# Fitting a helical minibinder to a BlaI/MecI/CopY regulator

The starting design was a minibinder of 94 residues that laid its first two helices against a largely helical surface. That surface belonged to our target, a BlaI/MecI/CopY family transcriptional regulator from Paenibacillus.

The binder began as: SEEKKKKNEEFLEEIYDRLQVMLEFAIILGEAGTEKSFKALLAVAEWFDALKDDFKILAVDVLGYSEEKIDKIINELLEELEKAEKKGEEKLKN

The target, possibly one domain of the full protein, was: MKIKTYQVQEKGLYRFLGSLEVQIMEIMWMVDKVSIKDVQELLSEVTPYSFTTIMTVMNRLYDKGLLEKKTLGKGRTKSTLFRALSTKDDFLAEQTRDVTRGLMDEFEDYVVTHFIDAMDEADPSLIQKLEQKLEAIKKRTDR

Co-folded model of the target and the binder:
């Protein structure tokens, strides 16, 4: 189980998704259109999850905009199939950008709040260097 | 798409520029040589560590750059960060 579990899970994906979400999305990026039952069966070789558990998480992924679903047929022959809305690479790019922008904003807020205090009693020439770097940050983030 | 690739490459450059700014702050904080400035240096190092991981994901996993070349760039920045930390530690001992 260790090797299969490790191959399904990627370090970068765990920044953005829970464990079962990663397992499902790894499947969804490799297949075309599949049912909840299909996903359940594919996962059963690693960890058996109930149909309700898979359904709940797949609908959550749909609500998050990672999956789309299509209903085929009508009445008793009605079936719902899911597929990934974007590639794994596009997901990683979008999520990485969002998280990284947040980190950069937090750093800039930290600088404004804490660096003046941290430079208390520092040489005036170091304070001037700090002010120049803060100005450069403002210029670059003014997009 | 080509538009997405250009957008991601521009963002990669922005991340790299921010890593360099963090390093420059770390150097200044190490030169200041106080307990407050060293505490701030260590905080900057934590942000640097997280941001460098995002830099690598975007460069290697999304944009397909050579992992070896990206690791070389990152390691050069980490060496300079280590120098700043050692400088701050040395000043605190005195």
């Amino acid at each position: 189980m260790k090797i299969k579990t490790y191959q399904v899970q990627e370090k970068g994906l765990y920044r953005f998704l829970g464990s079962l979400e990663v397992q499902i999305m790894e499947i969804m990026w490799m297949v075309d259109k599949v049912s909840i039952k299909d996903v359940q069966e594919l996962l059963s070789e690693v960890t058996p999850y109930s149909f309700t558990t898979i359904m709940t998480v797949m609908n959550r992924l749909y609500d998050k905009g990672l999956l789309e679903k299509k209903t085929l047929g009508k009445g008793r022959t009605k079936s719902t199939l899911f597929r990934a809305l974007s590639t794994k690479d596009d997901f990683l790019a979008e999520q990485t950008r969002d998280v990284t922008r947040g980190l950069m904003d937090e750093f800039e807020d930290y600088v404004v709040t804490h660096f003046i205090d941290a430079m208390d009693e520092a040489d005036p020439s170091l304070i001037q260097k700090l002010e120049q770097k803060l100005e450069a940050i403002k210029k670059r983030t003014d997009r | 798409s080509e538009e997405k690739k250009k957008k991601n490459e521009e963002f990669l450059e922005e991340i790299y520029d921010r890593l360099q700014v963090m390093l420059e702050f770390a150097i200044i904080l190490g030169e200041a040589g106080t307990e407050k400035s060293f505490k701030a240096l260590l905080a900057v190092a934590e942000w640097f560590d997280a941001l460098k991981d995002d830099f690598k994901i975007l460069a290697v996993d999304v944009l397909g750059y050579s992992e070896e070349k990206i690791d070389k760039i990152i390691n050069e920045l980490l060496e300079e960060l280590e120098k700043a930390e050692k400088k701050g530690e040395e000043k605190l001992k005195n």

The binder's first helix ran from a salt bridge with target Asp90, past target Met104 and Phe107, to target Leu126. Its second helix came back across target Tyr110 and Leu103 toward Arg15 and Leu92.

Every structure and outcome here was computed, and none was checked by experiment. Each variant was made by mutating the incumbent, the best binder so far, and was then compared with it.

## Around target Phe107 and the neighboring charges

We began with W47F. The binder's Trp47, on the second helix, rested against target Glu106, Phe107 and Tyr110. The predicted effect was positive, and this variant became the incumbent. Phe47 kept those partners and added target Leu103, while binder Arg18 reached target Phe107, although binder Ile28 and Leu29 let go of target Met119. The smaller ring probably settled more easily among these mostly nonpolar side chains.

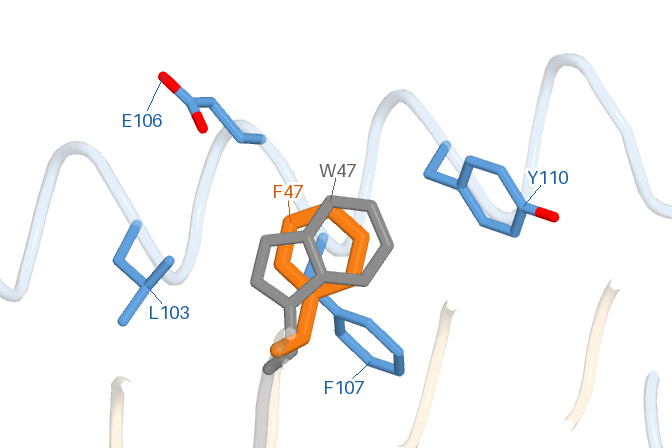
W47F beside target Leu103, Glu106, Phe107 and Tyr110, with the old side chain gray, the new one orange and target residues blue. In every panel, a dashed line is a polar contact in that particular model; the text follows the consensus of the predictions, so the two can differ.

E14R and E24K reversed two charges on the first helix. Binder Glu14 had formed a salt bridge with target Arg101 and touched Met104, and binder Glu24 had paired with target Lys133. Computed binding went down. The new Arg14 and Lys24 faced those same basic residues, so attraction had presumably turned into repulsion, though the cost could not be divided between them.

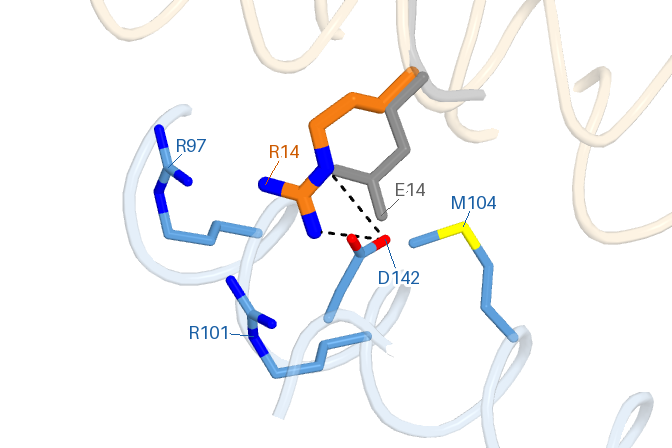
E14R with target Arg97, Arg101, Met104 and Asp142.

On the second helix came V44S, F47E and D61E. Binder Val44 had touched target Phe107, Phe47 had covered the target patch from Leu103 to Tyr110, and Asp61 had met target Val8. This variant was far inferior by the score. Ser44 touched target Phe115, and Glu61 hydrogen-bonded to the backbone of target Gly12, but the new glutamates at 47 and 61 lay near target Glu106 and Glu10, respectively. Lost aromatic packing and crowded negative charges were both plausible causes.

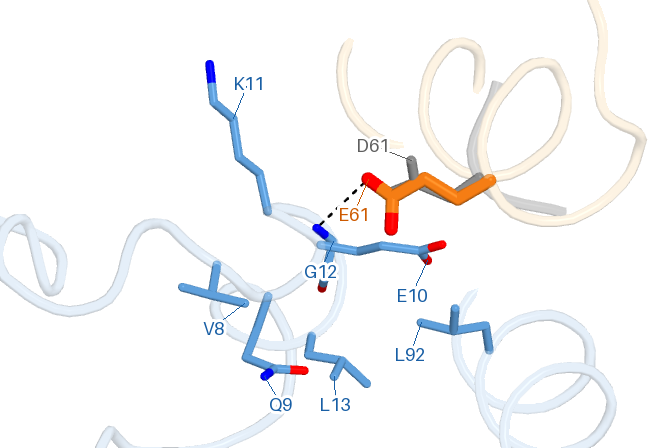
D61E with target Val8, Glu10, Gly12 and their neighbors.

V44Y, on its own, enlarged the valine that leaned on target Phe107. It was predicted to weaken binding. Tyr44 reached target Phe107, Tyr110 and Val111, yet binder Ser37 lost a backbone hydrogen bond to target Ala118, and binder Ile57 left target Gly12. The bulky ring may have gained its local contacts by nudging the rest of the helix out of place.

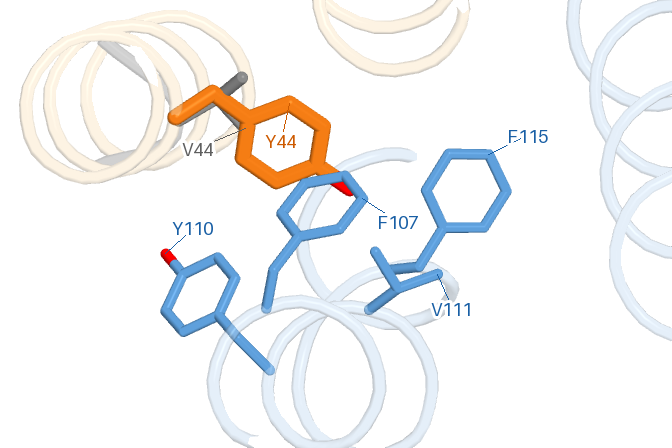
V44Y among target Phe107, Tyr110, Val111 and Phe115.

F11I, I15A and M22L altered the nonpolar face of the first helix. Binder Phe11 had spread over target Arg97, Thr100, Arg101 and Met104, with Ile15 against target Thr100 and Met22 against target Phe107. The predicted effect was strongly negative. The binder could no longer be placed reliably, leaving no new contacts to interpret. Perhaps too much packing surface had gone at once.

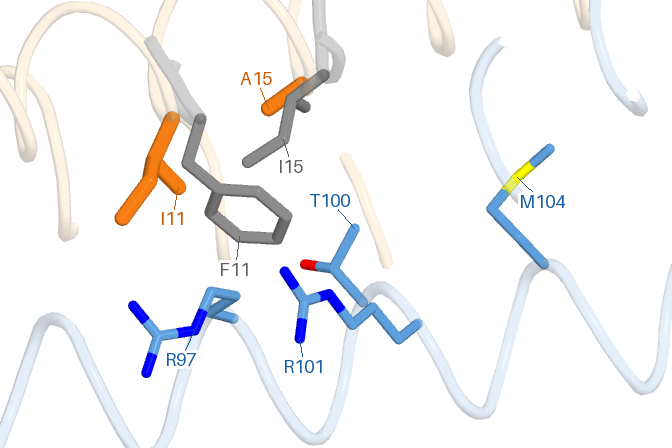
F11I and I15A with target Arg97, Thr100, Arg101 and Met104.

## The target's Leu126 to Arg140 stretch and the adjoining surface

I28V and L29K lay toward the end of the first helix. Binder Ile28 had nestled against target Leu126, Lys129 and Leu130, whereas Leu29 had only grazed target Ala118 and Met119. The pair was predicted to bind worse. Val28 retained just target Leu126, and Lys29 hydrogen-bonded to the backbone of target His114. The binder also shifted, and its Glu24 lost the salt bridge to target Lys133. New contacts elsewhere apparently failed to compensate.

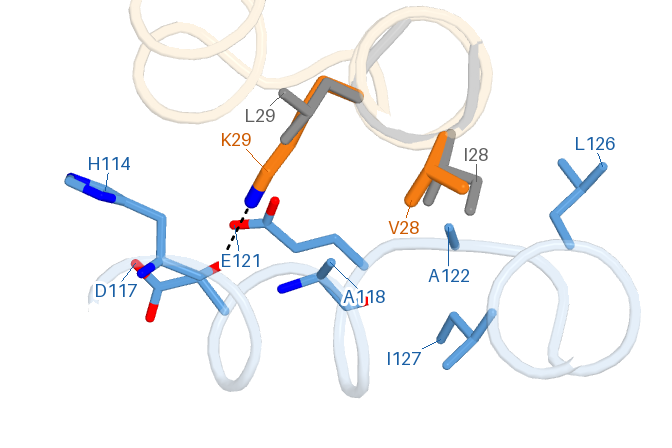
I28V and L29K near target His114, Ala118 and Leu126, with the old binder superimposed on the new pose.

F47L and L51A trimmed neighboring turns of the second helix, where Phe47 had met target Leu103, Glu106, Phe107 and Tyr110, and Leu51 had met target Leu103 and Met104. By the score, the result was inferior. Leu47 reached only target Glu106 and Phe107, and Ala51 scarcely brushed target Leu103. Both were still hydrophobic, which suggested that this patch also needed enough volume to cover it.

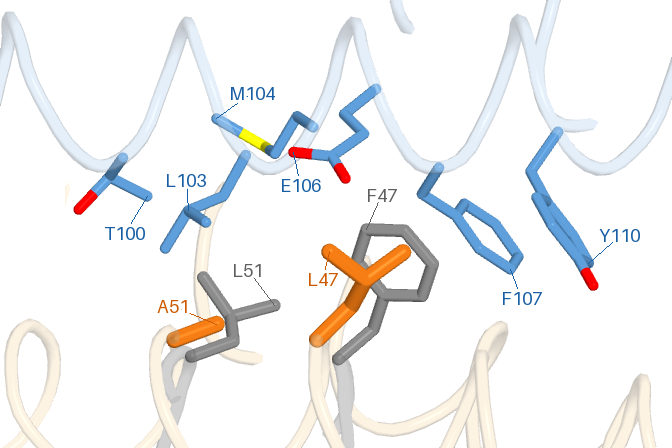
F47L and L51A with target Leu103, Met104, Glu106, Phe107 and Tyr110.

F25I removed a first-helix ring that touched target Phe107, Val111, Leu130, Lys133, Leu134 and Ile137. Computed binding stayed about level, and the incumbent kept Phe25. The isoleucine still met target Phe107, Leu130 and Lys133, so the ring's wider reach seemed to be worth little.

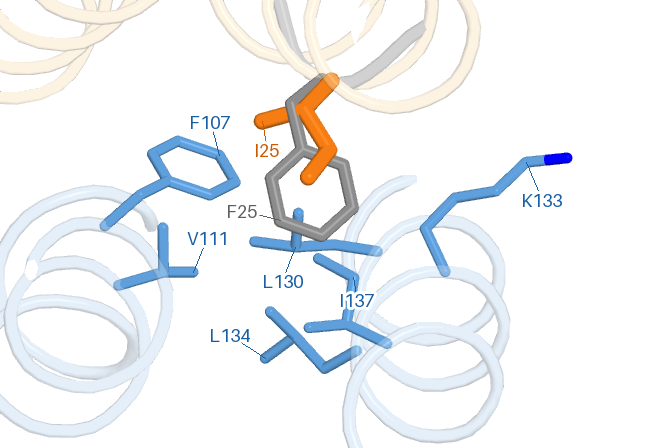
F25I among target Phe107, Val111, Leu130, Lys133, Leu134 and Ile137.

D17E and E24D changed the lengths of two first-helix acids, which had formed salt bridges with target Arg140 and Lys133, respectively. The predicted effect was neutral, and neither mutation was retained. Both bridges survived, probably because the target's long, flexible basic side chains could adjust to either length.

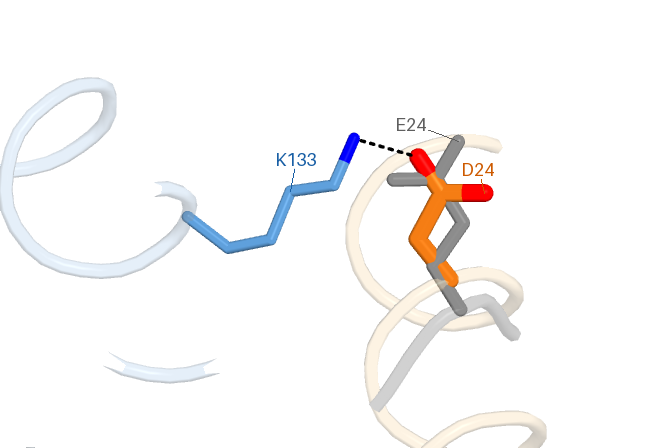
E24D beside target Lys133.

With I28L, we changed only the branching of the side chain lying on target Leu126, Lys129 and Leu130. The variant roughly tied with the incumbent by the score and was set aside. Leu28 kept only target Leu130, and the contacts did not explain why that loss cost so little.

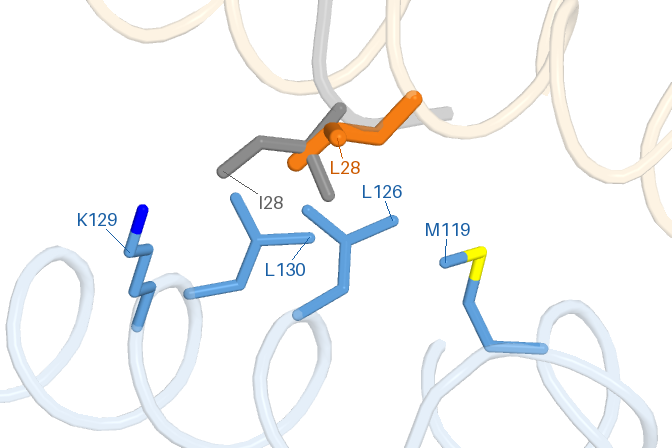
I28L with target Met119, Leu126, Lys129 and Leu130.

F25V returned to the ring that spanned the target from Phe107 and Val111 to Leu130 and Ile137. It was predicted to bind about as well, so the incumbent stood. Val25 touched only target Leu130. As with isoleucine, a smaller nonpolar residue appeared sufficient, a reminder that a well-connected side chain need not be an essential one.

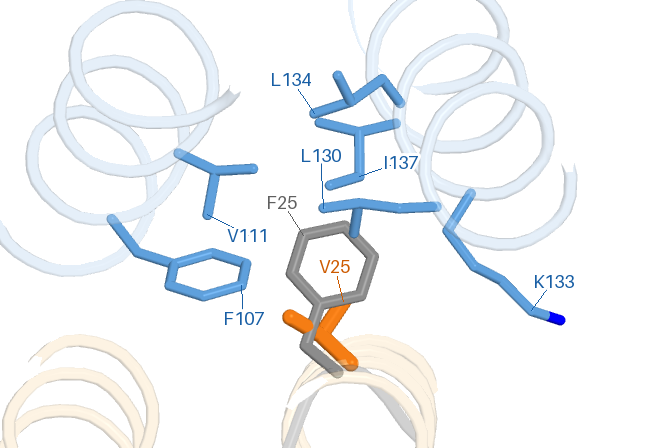
F25V with target Phe107, Val111, Leu130, Lys133, Leu134 and Ile137.

## Target Arg97 to Phe107 and the rims of the site

F11I, E14D and A50D involved both contacting helices. Binder Phe11 had covered the target from Arg97 to Met104, Glu14 had bridged to target Arg101, and Ala50 had touched target Leu103. The combination was predicted to weaken binding. Ile11 kept only target Arg97, Asp14 lost the bridge, and Asp50 put a charge against nonpolar target Leu103. Any of these could have contributed.

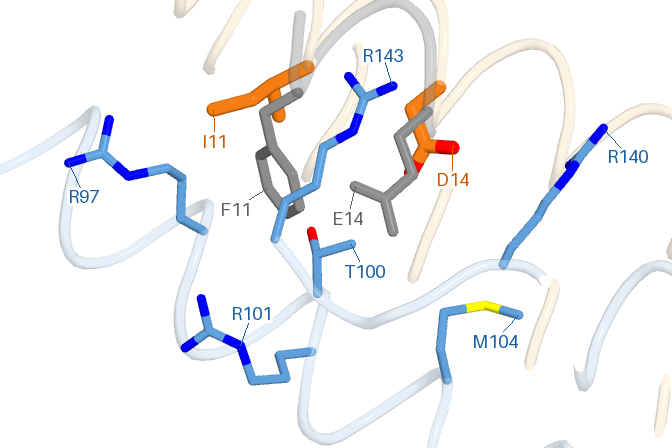
F11I and E14D with target Arg97, Thr100, Arg101, Met104 and Arg140.

Next were F25W, T34R and F47E. Binder Phe25 and Phe47 had both leaned on target Phe107 and their respective patches, while Thr34, in a loop, had lightly skimmed target Ala118 and Asp120. Computed binding went down sharply, and no trustworthy arrangement of the complex emerged. Glu47 had now appeared in two large setbacks. That made it a suspect, but it was never tested alone.

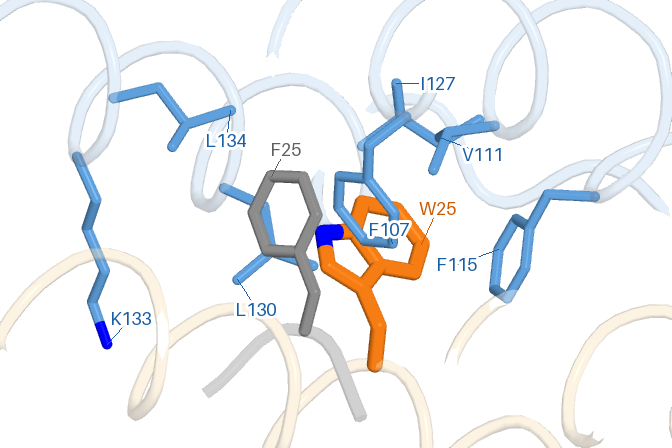
F25W with target Phe107, Val111, Phe115, Leu130 and their neighbors.

E67V took us to the binder's third helix, where Glu67 had touched target Val8. Predicted binding was essentially unchanged, and the mutation was dropped. Val67 made no lasting contact with the target, suggesting that this outlying position contributed little.

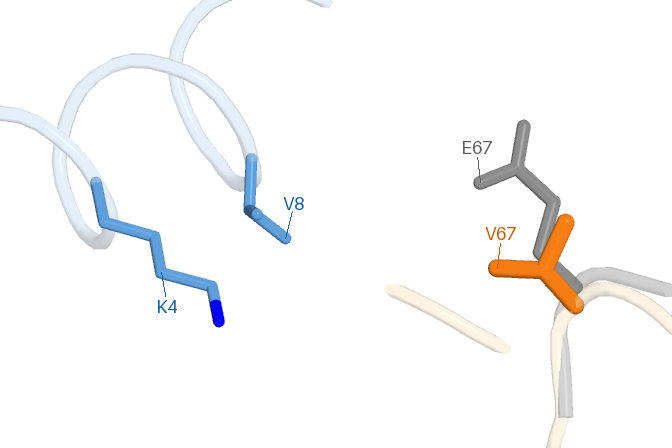
E67V with target Lys4 and Val8.

R18I, M22F and L58I came together. On the first helix, Arg18 had lain against target Met104 and Phe107, and Met22 against target Phe107. On the second, Leu58 had hardly reached target Thr96. This variant was superior by the score, and all three mutations joined W47F in the incumbent.

Ile18 now met target Met104 and Ile137, Phe22 covered target Met104 and Phe107, and Ile58 settled on target Thr96. Binder Phe11 traded target Arg101 and Met104 for Thr96, and binder Glu14 lost its salt bridge. Better nonpolar packing around target Met104 may have outweighed those losses, although no single mutation could take the credit.

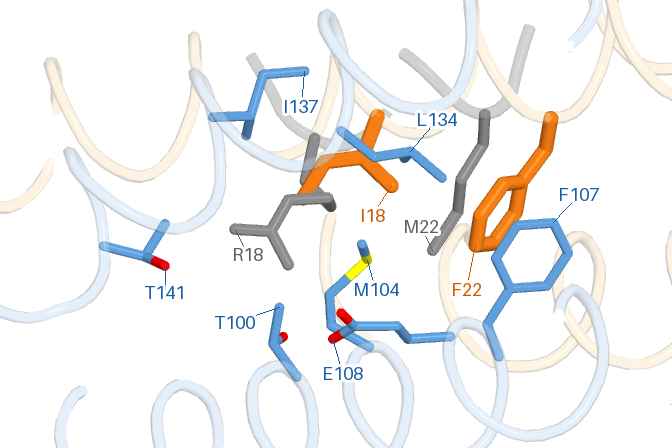
R18I and M22F with target Met104, Phe107, Ile137 and their neighbors.

From there we tried K4E, F11R and F22M, all on the first helix. Lys4 had paired with target Asp90, Phe11 had rested on target Thr96, Arg97 and Thr100, and Phe22 on target Met104 and Phe107. The variant was predicted to bind far worse. Glu4 now faced the like charge of target Asp90, and Arg11 that of target Arg97, despite a hydrogen bond to the backbone of target Ala93. Met22 kept only target Phe107. Repulsion and thinner packing probably acted together.

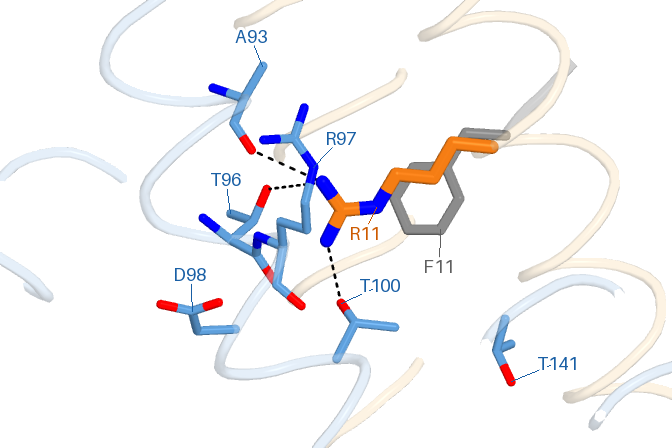
F11R with target Ala93, Thr96, Arg97 and Thr100.

## Around the target's Ala122 loop

A32I and K56Y changed one residue on each of the first two helices, neither of which had been in consistent contact with the target. Computed binding hardly moved, and the incumbent remained. Ile32 reached target Met119 and Ala122, and Tyr56 reached target Tyr6 and Val8. Why that added packing brought no benefit was not evident from the contacts.

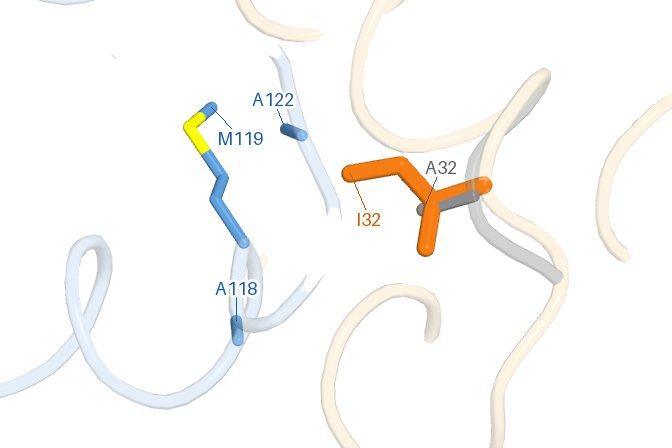
A32I beside target Ala118, Met119 and Ala122.

F25I was then paired with A32I. In this incumbent, Phe25 touched target Phe107, Phe115, Leu130 and Leu134, while Ala32 had no regular partner. The pair was predicted to strengthen binding, and both were kept. Ile25 met target Phe115, Leu130 and Lys133, Ile32 met target Ala122 and Leu126, and binder Val21 and Phe22 gained target Ile137.

Earlier variants carrying either mutation had been neutral. Less bulk at 25 may have complemented more at 32, but the surrounding sequences differed, so that cooperation remained an inference.

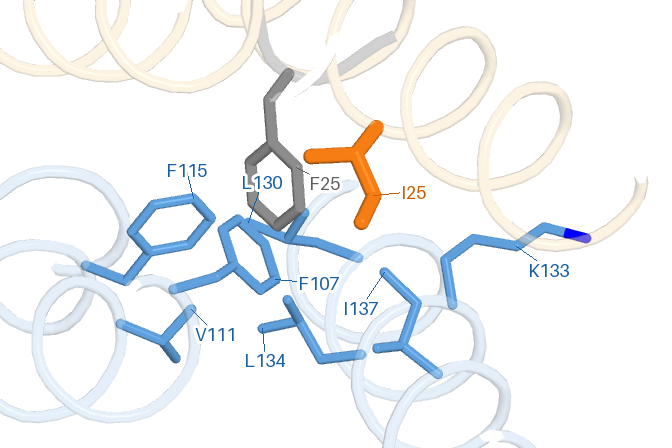
F25I with target Phe107, Phe115, Leu130, Lys133 and Ile137.

## The whole interface

That variant was the best overall, carrying R18I, M22F, F25I, A32I, W47F and L58I. It was far superior to the starting design by the score, and its interface was predicted with confidence.

Its sequence was: SEEKKKKNEEFLEEIYDILQVFLEIAIILGEIGTEKSFKALLAVAEFFDALKDDFKIIAVDVLGYSEEKIDKIINELLEELEKAEKKGEEKLKN

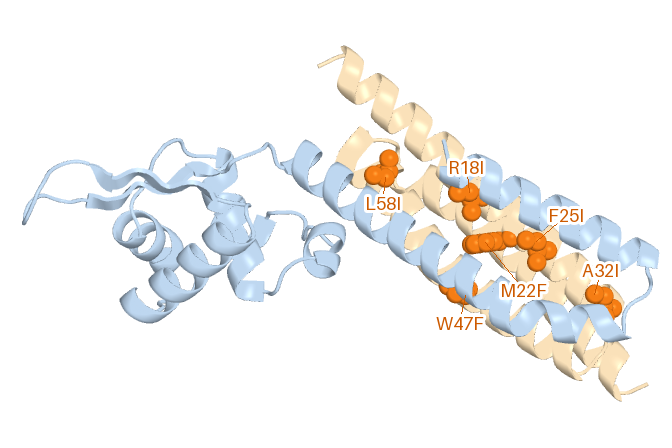
The final complex, with the target pale blue, the binder pale orange and side chains that differ from the start as orange spheres.

So what did this target want? The predictions favored a nonpolar center over target Leu103, Met104, Phe107 and Tyr110. The clearest evidence was at binder position 47, where phenylalanine beat tryptophan. Binder Ile18, Phe22 and Ile58 were favored as a group. Binder Phe11 and Leu51 also seemed worth keeping, although they were only ever replaced alongside other residues. Toward target Leu126 and Leu130, the predictions favored branched hydrophobic side chains at binder positions 25, 28 and 32, with no need for a ring at 25.

Around that center, the favored design matched charges: binder Lys4 with target Asp90, binder acids at 17 and 24 with target Arg140 and Lys133, and binder Asp53 and Asp54 with target Arg15. Swapping the acids' lengths at 17 and 24 was tolerated. The predictions argued against setting like charges face to face, putting charges on the nonpolar center, trimming several of its side chains together, or forcing a residue as large as tyrosine into binder position 44.